# Fitting a nanobody to the strands and helices of a putative alkylmercury lyase

A protein surface made of strands and helices poses a mixed chemical problem. Exposed backbone needs hydrogen-bond partners in the right geometry, while neighbouring side chains, some oily and some charged, need different kinds of cover. Our target, a putative alkylmercury lyase from Spirochaetota, presents such a surface.

Target sequence: MGTMNITFLYFNGCPNSEPTLENLKTALAELNFDADLSIIEVKDPQQAASLGFLGSPSILVEGRDLETGRPPAGSAFSCRIYEIEGRRTGRLPKDYIKARLQSLAQTLG

Starting nanobody: QVQLQESGGGLVQAGGSLRLSCAASGSISSRKAKTWYRQAPGKQREWVATMLGNGNANYASSVEGRFTLSRDNAKNTVYLQMNSLKPEDTAVYYCNLHDIRGDYWGQGTQVTVSS

A model of the two together, with the target as the first chain:
């Protein structure tokens, strides 16, 4: 069983990035997941396009977007809006992150 | 404790090649993402390329097709193969890694491309 590779992508000044990163850290701790977490600031639209950055913040799990479960398609250098349980939000709640991590671990395993 | 060391810079004529290395030491997983930046005199530092933990490599448009990332996990080293070098590639090249413990930078390696 290998360490799960996770990448947290954001741009500077995004108000949702820090709360989501804290939720991600907490989710990983509660799940006892062994993870290699990398943090990447996306500095401009060209970098966003090259990295497949879908907006701030985004989380990749072994190269797959946490929300879609697939490698990123497209890019945006903007705040990312998620729809979770019928509500629009710019930050990912801890329990949502936990559920998505567990689902992806099953698919990738 | 955690350290990044760049090497492989030098002076080369336009059209030439160089290979940069970024070796990580200390308690760093070889699967942490590593990014190359460069800074020319009088300019802001710019993103060059990123090796993601899954091995996916991403490049700035100004270098795509000419620069190639690779890595050796056993040596905890990422390489930047730079081909078809141009005078505008002249810069100090920096390796960067950011994880929950901190934002780590090497001291840089000079690349000079003469016309």
């Amino acid at each position: 069983m290998g360490t799960m590779n996770i990448t947290f992508l954001y741009f500077n000044g995004c108000p949702n990035s820090e709360p989501t990163l804290e939720n991600l850290k907490t989710a990983l701790a509660e799940l006892n997941f062994d993870a290699d977490l990398s943090i990447i600031e996306v500095k401009d639209p060209q970098q966003a396009a090259s990295l497949g950055f879908l907006g701030s913040p985004s989380i990749l799990v072994e190269g797959r977007d946490l929300e879609t479960g697939r490698p990123p398609a497209g890019s945006a250098f903007s705040c990312r809006i998620y729809e979770i349980e019928g509500r629009r939000t710019g930050r990912l709640p801890k329990d949502y992150i936990k559920a998505r991590l567990q689902s992806l671990a099953q698919t990738l395993g | 404790q955690v350290q990044l060391q760049e090497s492989g810079g030098g002076l080369v004529q336009a059209g030439g090649s160089l290979r940069l290395s970024c070796a990580a030491s200390g308690s760093i997983s070889s699967r942490k993402a590593k990014t190359w930046y460069r800074q020319a005199p009088g300019k802001q530092r710019e993103w060059v390329a990123t090796m993601l933990g899954n091995g996916n490599a991403n490049y700035a448009s100004s270098v795509e097709g000419r620069f190639t990332l690779s890595r050796d996990n056993a040596k905890n080293t990422v390489y930047l193969q730079m081909n078809s070098l141009k005078p505008e590639d002249t810069a100090v090249y920096y390796c960067n890694l950011h994880d929950i413990r901190g934002d780590y930078w090497g001291q840089g390696t000079q690349v000079t491309v003469s016309s």

All structures and binding outcomes here are computed predictions, with no measurements behind them. Numbering runs sequentially along each chain and follows no antibody scheme.

At the start, the binder's CDR1 lies along the target strand at Asp36 to Ser38, and His98 of CDR3 pairs backbone to backbone with target Ile39. CDR2 and the framework meet the target helix bearing Gln46, Gln47, Ser50 and Leu51. Each variant is made from the running best and compared with it.

## The CDR2 turn

N54I is predicted to destabilize the complex greatly, and the swap is dropped. The binder's Asn54 only grazes target Asn5, Glu62 and Gly63, yet with isoleucine there is no reliable docking. These faint contacts explain little. Possibly the turn cannot accommodate a side chain that branches right beside the backbone.

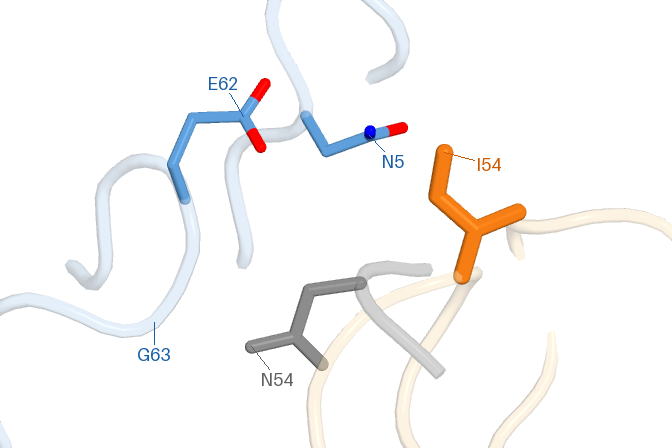
N54I near target Asn5, Glu62 and Gly63, with the old side chain gray, the new one orange and target residues blue. Throughout, dashed lines are the polar contacts of just the one model drawn; the discussion ignores those that don't recur across predictions.

Given G53A, the model expects sharply diminished binding, so glycine stays. Gly53 of the binder just brushes target Asn5, and the alanine variant finds no convincing placement. The loop may need a backbone conformation that favors glycine, or may lack room for even a methyl group.

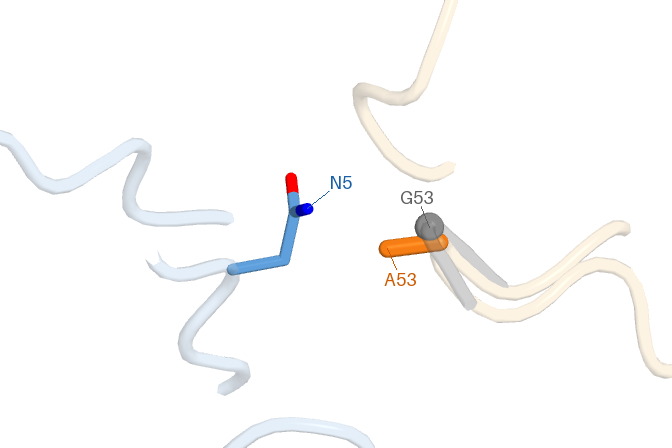
G53A beside target Asn5.

Predicted binding after L52M is stronger, and this variant becomes the running best. The binder's Leu52 scarcely reaches target Thr7 and Ile40, whereas methionine rests against Ile40. Its longer, flexible chain probably reaches a nonpolar surface that the forked leucine cannot cover well.

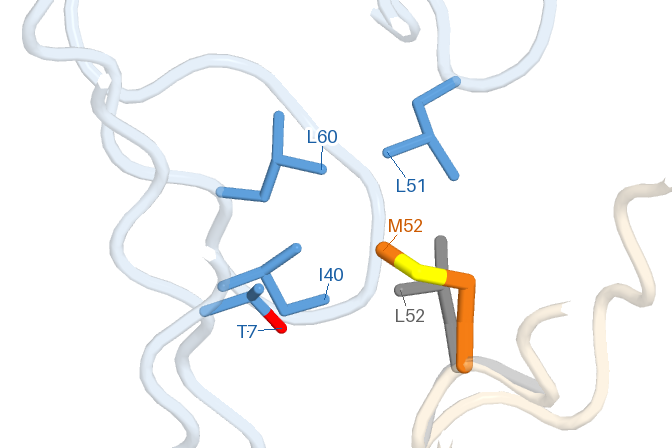
L52M with target Thr7, Ile40, Leu51 and Leu60.

Within the Met52 binder, N54I greatly decreases predicted affinity and is discarded. Asparagine skims target Asn5 and Gly63, while isoleucine again leaves the docking unresolved. Better packing nearby does not rescue this swap.

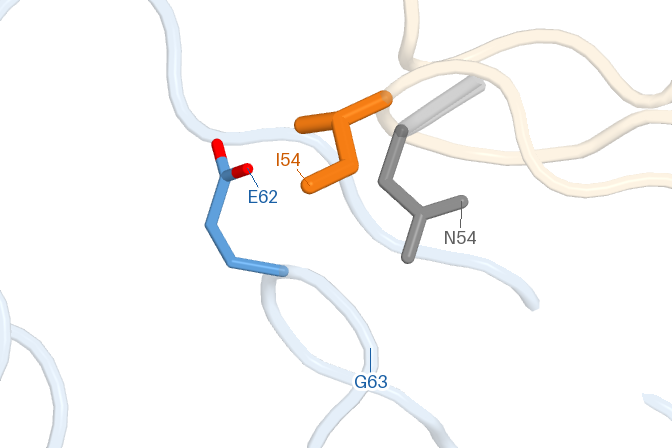
N54I, laid onto the earlier design's pose, near target Glu62 and Gly63.

## CDR1 and CDR3 along the target strand

S29G is expected to make the nanobody bind worse, so serine is retained. In CDR1, Ser29 hydrogen-bonds to target Asp36, which glycine hardly contacts. A hydroxyl is a good donor for a carboxylate, and its removal plausibly accounts for the loss.

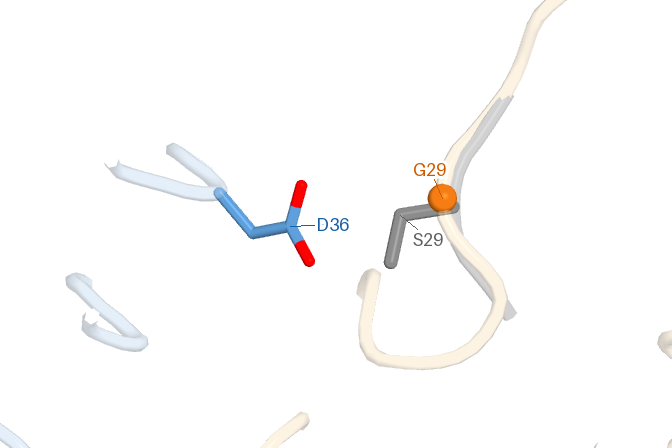
S29G next to target Asp36.

Variant R31T shows a loss in computed affinity and is set aside. The binder's Arg31 forms a salt bridge with target Glu62, a hydrogen bond to the backbone of target Thr3, and a backbone hydrogen bond with target Asn5. Threonine instead hydrogen-bonds to target Asn5 and Asp36, while binder Lys32 gains contact with target Ser38. These replacements apparently cannot make up for arginine's reach and charge.

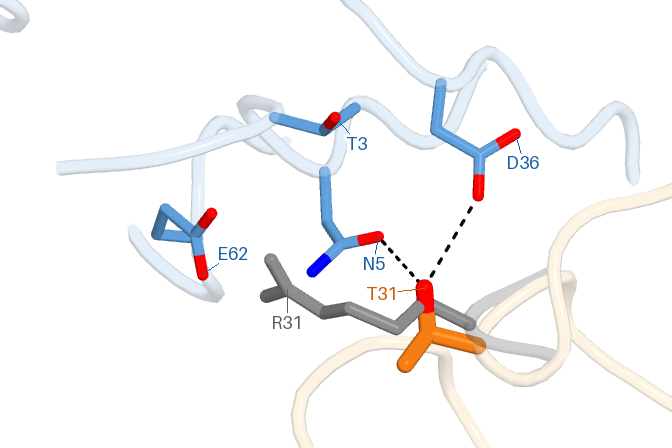
R31T among target Thr3, Asn5, Asp36 and Glu62.

The modelled outcome of I100R is a severely destabilized complex, and isoleucine remains. In CDR3, Ile100 lies against target Lys25 and Leu37; with arginine, no trustworthy arrangement emerges. A likely reason is that a positive charge suits neither the oily leucine nor the like-charged lysine.

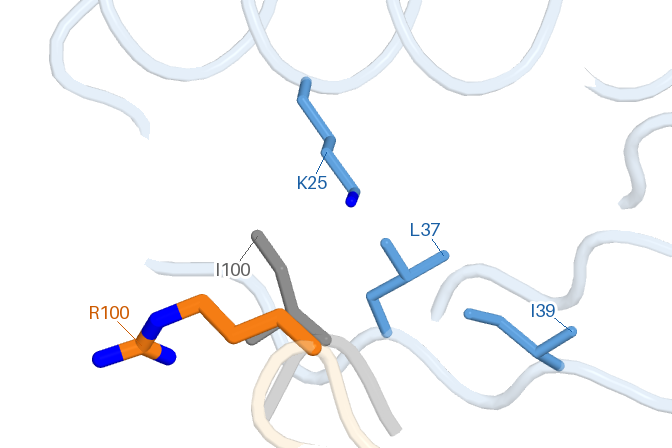
I100R, laid onto the earlier design's pose, with target Lys25, Leu37 and Ile39.

Given K32I, the model expects improved binding, and Ile32 joins Met52 in the running best. The binder's Lys32 leans on target Asp36 and hydrogen-bonds to the backbone of target Leu37. Isoleucine gives up that bond and packs against both residues. Nonpolar cover seems worth more here than a flexible charged chain, even beside an aspartate.

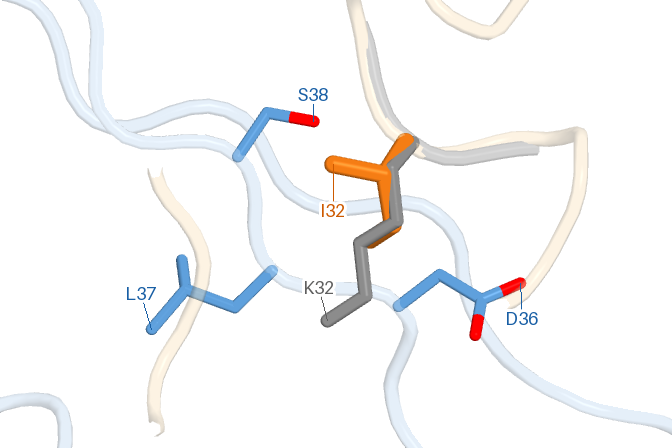
K32I against target Asp36, Leu37 and Ser38.

## The contacts around target Asn5

Predicted binding after N54I, now on the Met52 and Ile32 background, is far weaker, and the running best stands. The binder's asparagine makes only glancing contact with target Asn5, and isoleucine yields no dependable complex. The same result on different backgrounds suggests a problem local to this turn.

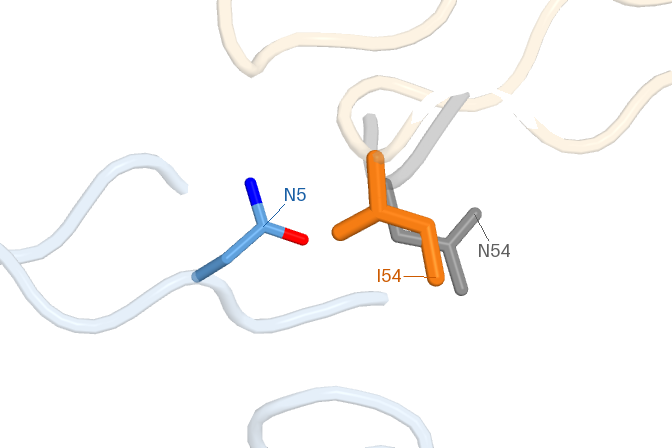
N54I, laid onto the earlier design's pose, beside target Asn5.

Within CDR1, R31A drastically decreases predicted affinity, so arginine is kept. Here Arg31 packs against target Asn5, in addition to its hydrogen bonds with target Thr3 and Asn5 and its salt bridge with target Glu62. The alanine variant cannot be placed with confidence. Threonine can at least offer substitute hydrogen bonds, which may be why its penalty is milder.

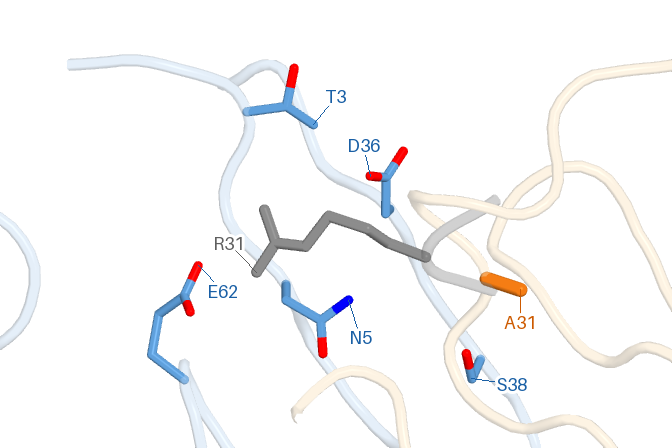
R31A, laid onto the earlier design's pose, with target Thr3, Asn5, Asp36, Ser38 and Glu62.

## Side chains facing target Leu37, Leu51 and Ser38

I32L is expected to make the nanobody bind about as well as before, and Ile32 stays. Both isomers sit against target Asp36 and Leu37. This position appears to care more about nonpolar bulk than about where the chain branches.

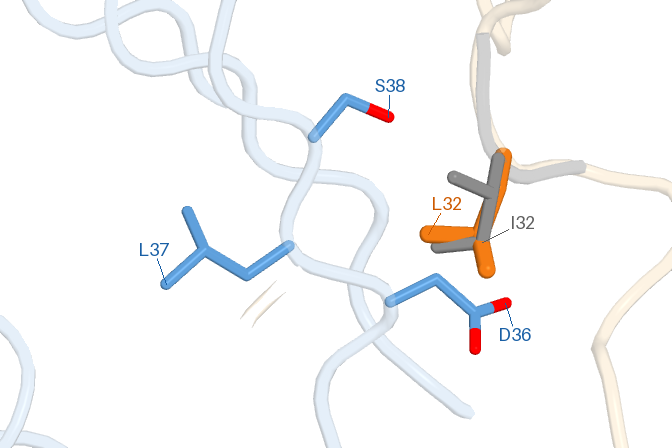
I32L against target Asp36, Leu37 and Ser38.

Variant N58K shows a gain in computed affinity and becomes the running best. In CDR2, Asn58 contacts target Ser50 and Leu51, while lysine contacts only Leu51. No salt bridge appears, so the contacts do not clearly explain the gain. Perhaps lysine's hydrocarbon stem covers the leucine better than a short amide does.

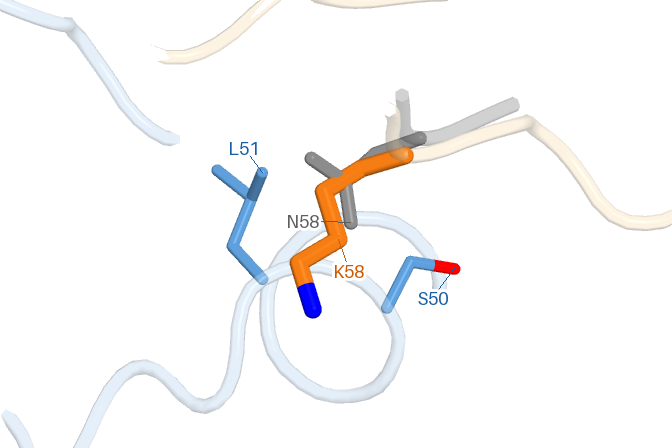
N58K beside target Ser50 and Leu51.

A33Q is predicted to destabilize the complex severely and is not carried forward. The binder's Ala33 makes a backbone hydrogen bond with target Ser38, and glutamine leaves no credible binding mode. Such bonds require the chains to approach closely, which a larger side chain may prevent.

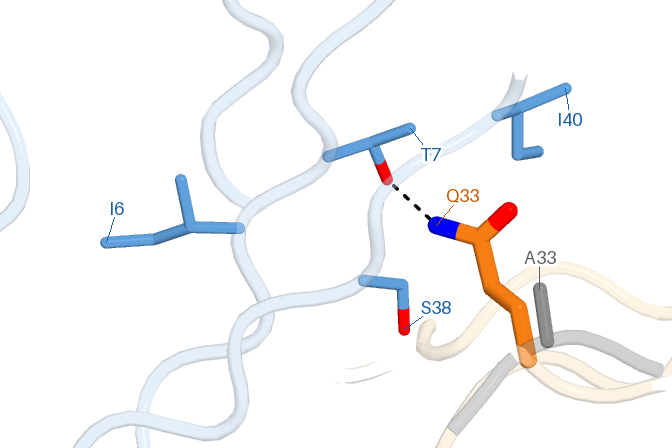
A33Q among target Ile6, Thr7, Ser38 and Ile40.

## CDR2 and the target loop at Glu62

Given N54Y, the model expects improved binding, and Tyr54 enters the running best. Where the binder's asparagine merely brushes target Asn5 and Gly63, tyrosine makes a backbone hydrogen bond with Asn5 and lies across target Leu60, Glu62 and Gly63. Elsewhere, framework Ser61 gains a hydrogen bond to target Gln46. Compared with isoleucine, tyrosine is larger, so size alone cannot be the obstacle here. Shape probably matters, since tyrosine branches farther from the backbone and offers a flat ring.

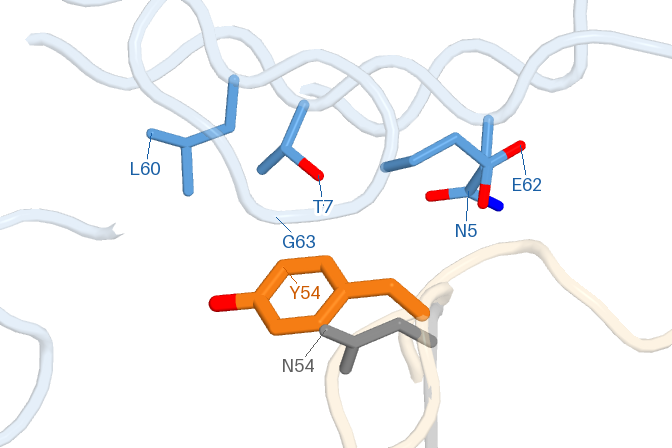
N54Y with target Asn5, Thr7, Leu60, Glu62 and Gly63.

## The loops around target Leu37

Predicted binding after D99W is essentially the same, so aspartate is retained. At this CDR3 position, both residues make only marginal contact with target Leu37 and Ile39. The side chain probably points away from the interface, where a large ring has little to cover.

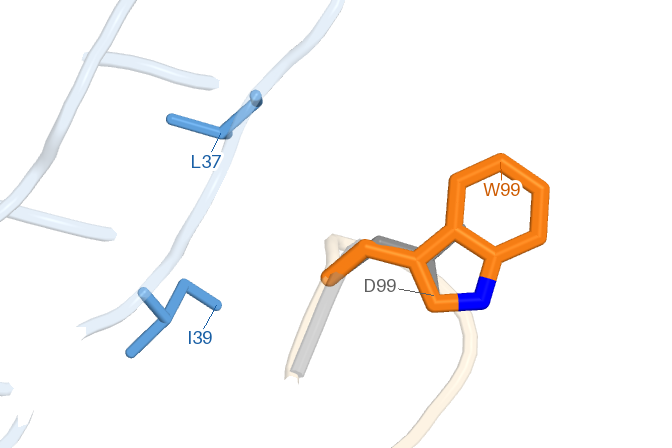
D99W near target Leu37 and Ile39.

Within CDR1, I32G greatly decreases predicted affinity and is rejected. Isoleucine's packing on target Asp36 and Leu37 disappears, glycine holds no lasting contact, and the binder shifts. Its Ser29 loses the hydrogen bond to target Asp36, and its Arg31 loses both packing and backbone bonding with target Asn5. In exchange, binder Lys34 forms a salt bridge with target Asp36, binder Thr50 meets target Ile40, and binder Met52 meets target Thr7. These gains do not compensate, suggesting that bulk at position 32 helps seat the whole loop.

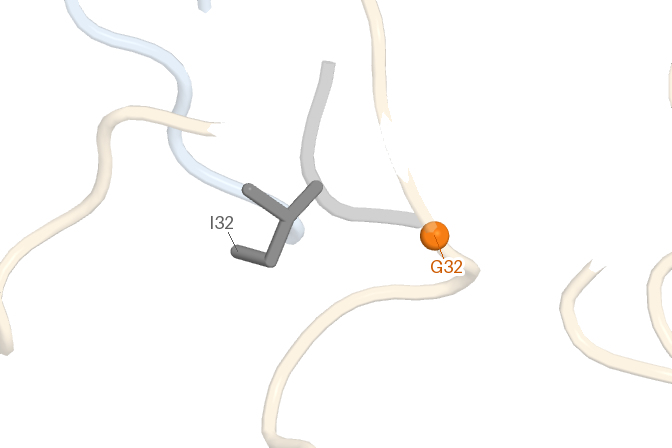
I32G, with the old binder laid onto the new pose and no target residue close enough to be drawn.

## The assembled interface

The best design overall carries K32I, L52M, N54Y and N58K. It is predicted to bind far better than the starting nanobody, with a confidently modelled interface.

Final sequence: QVQLQESGGGLVQAGGSLRLSCAASGSISSRIAKTWYRQAPGKQREWVATMMGYGNAKYASSVEGRFTLSRDNAKNTVYLQMNSLKPEDTAVYYCNLHDIRGDYWGQGTQVTVSS

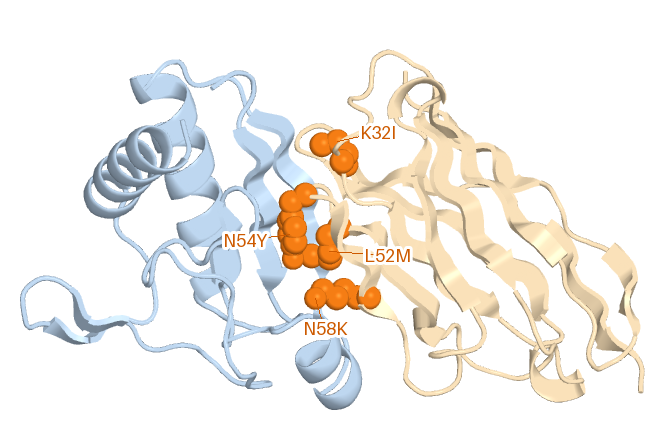
The whole final complex, with the target pale blue, the binder pale orange and side chains that differ from the start as orange spheres.

The predictions favor a polar anchor in CDR1, with Ser29 donating to target Asp36 and the long, positive Arg31 reaching target Asn5 and Glu62. Beside it, they favor isoleucine or leucine at binder position 32 to cover target Leu37, a small Ala33 at target Ser38, and nonpolar Ile100 against target Lys25 and Leu37. In CDR2, they prefer flexible Met52 on target Ile40, glycine at 53, aromatic Tyr54 over target Leu60, Glu62 and Gly63, and Lys58 along target Leu51.

The binder's His98 pairing with target Ile39 persists, as do its Tyr37, Trp47, Tyr59 and Ser61 contacts with target Lys43 and the adjoining helix, although these positions are untested. Tryptophan at binder position 99 offers no predicted benefit. The swaps to avoid, according to the model, are those that shorten binder residues 29 or 31, strip the side chain from 32, enlarge 33 or 53, put isoleucine at 54, or bring a positive charge to 100.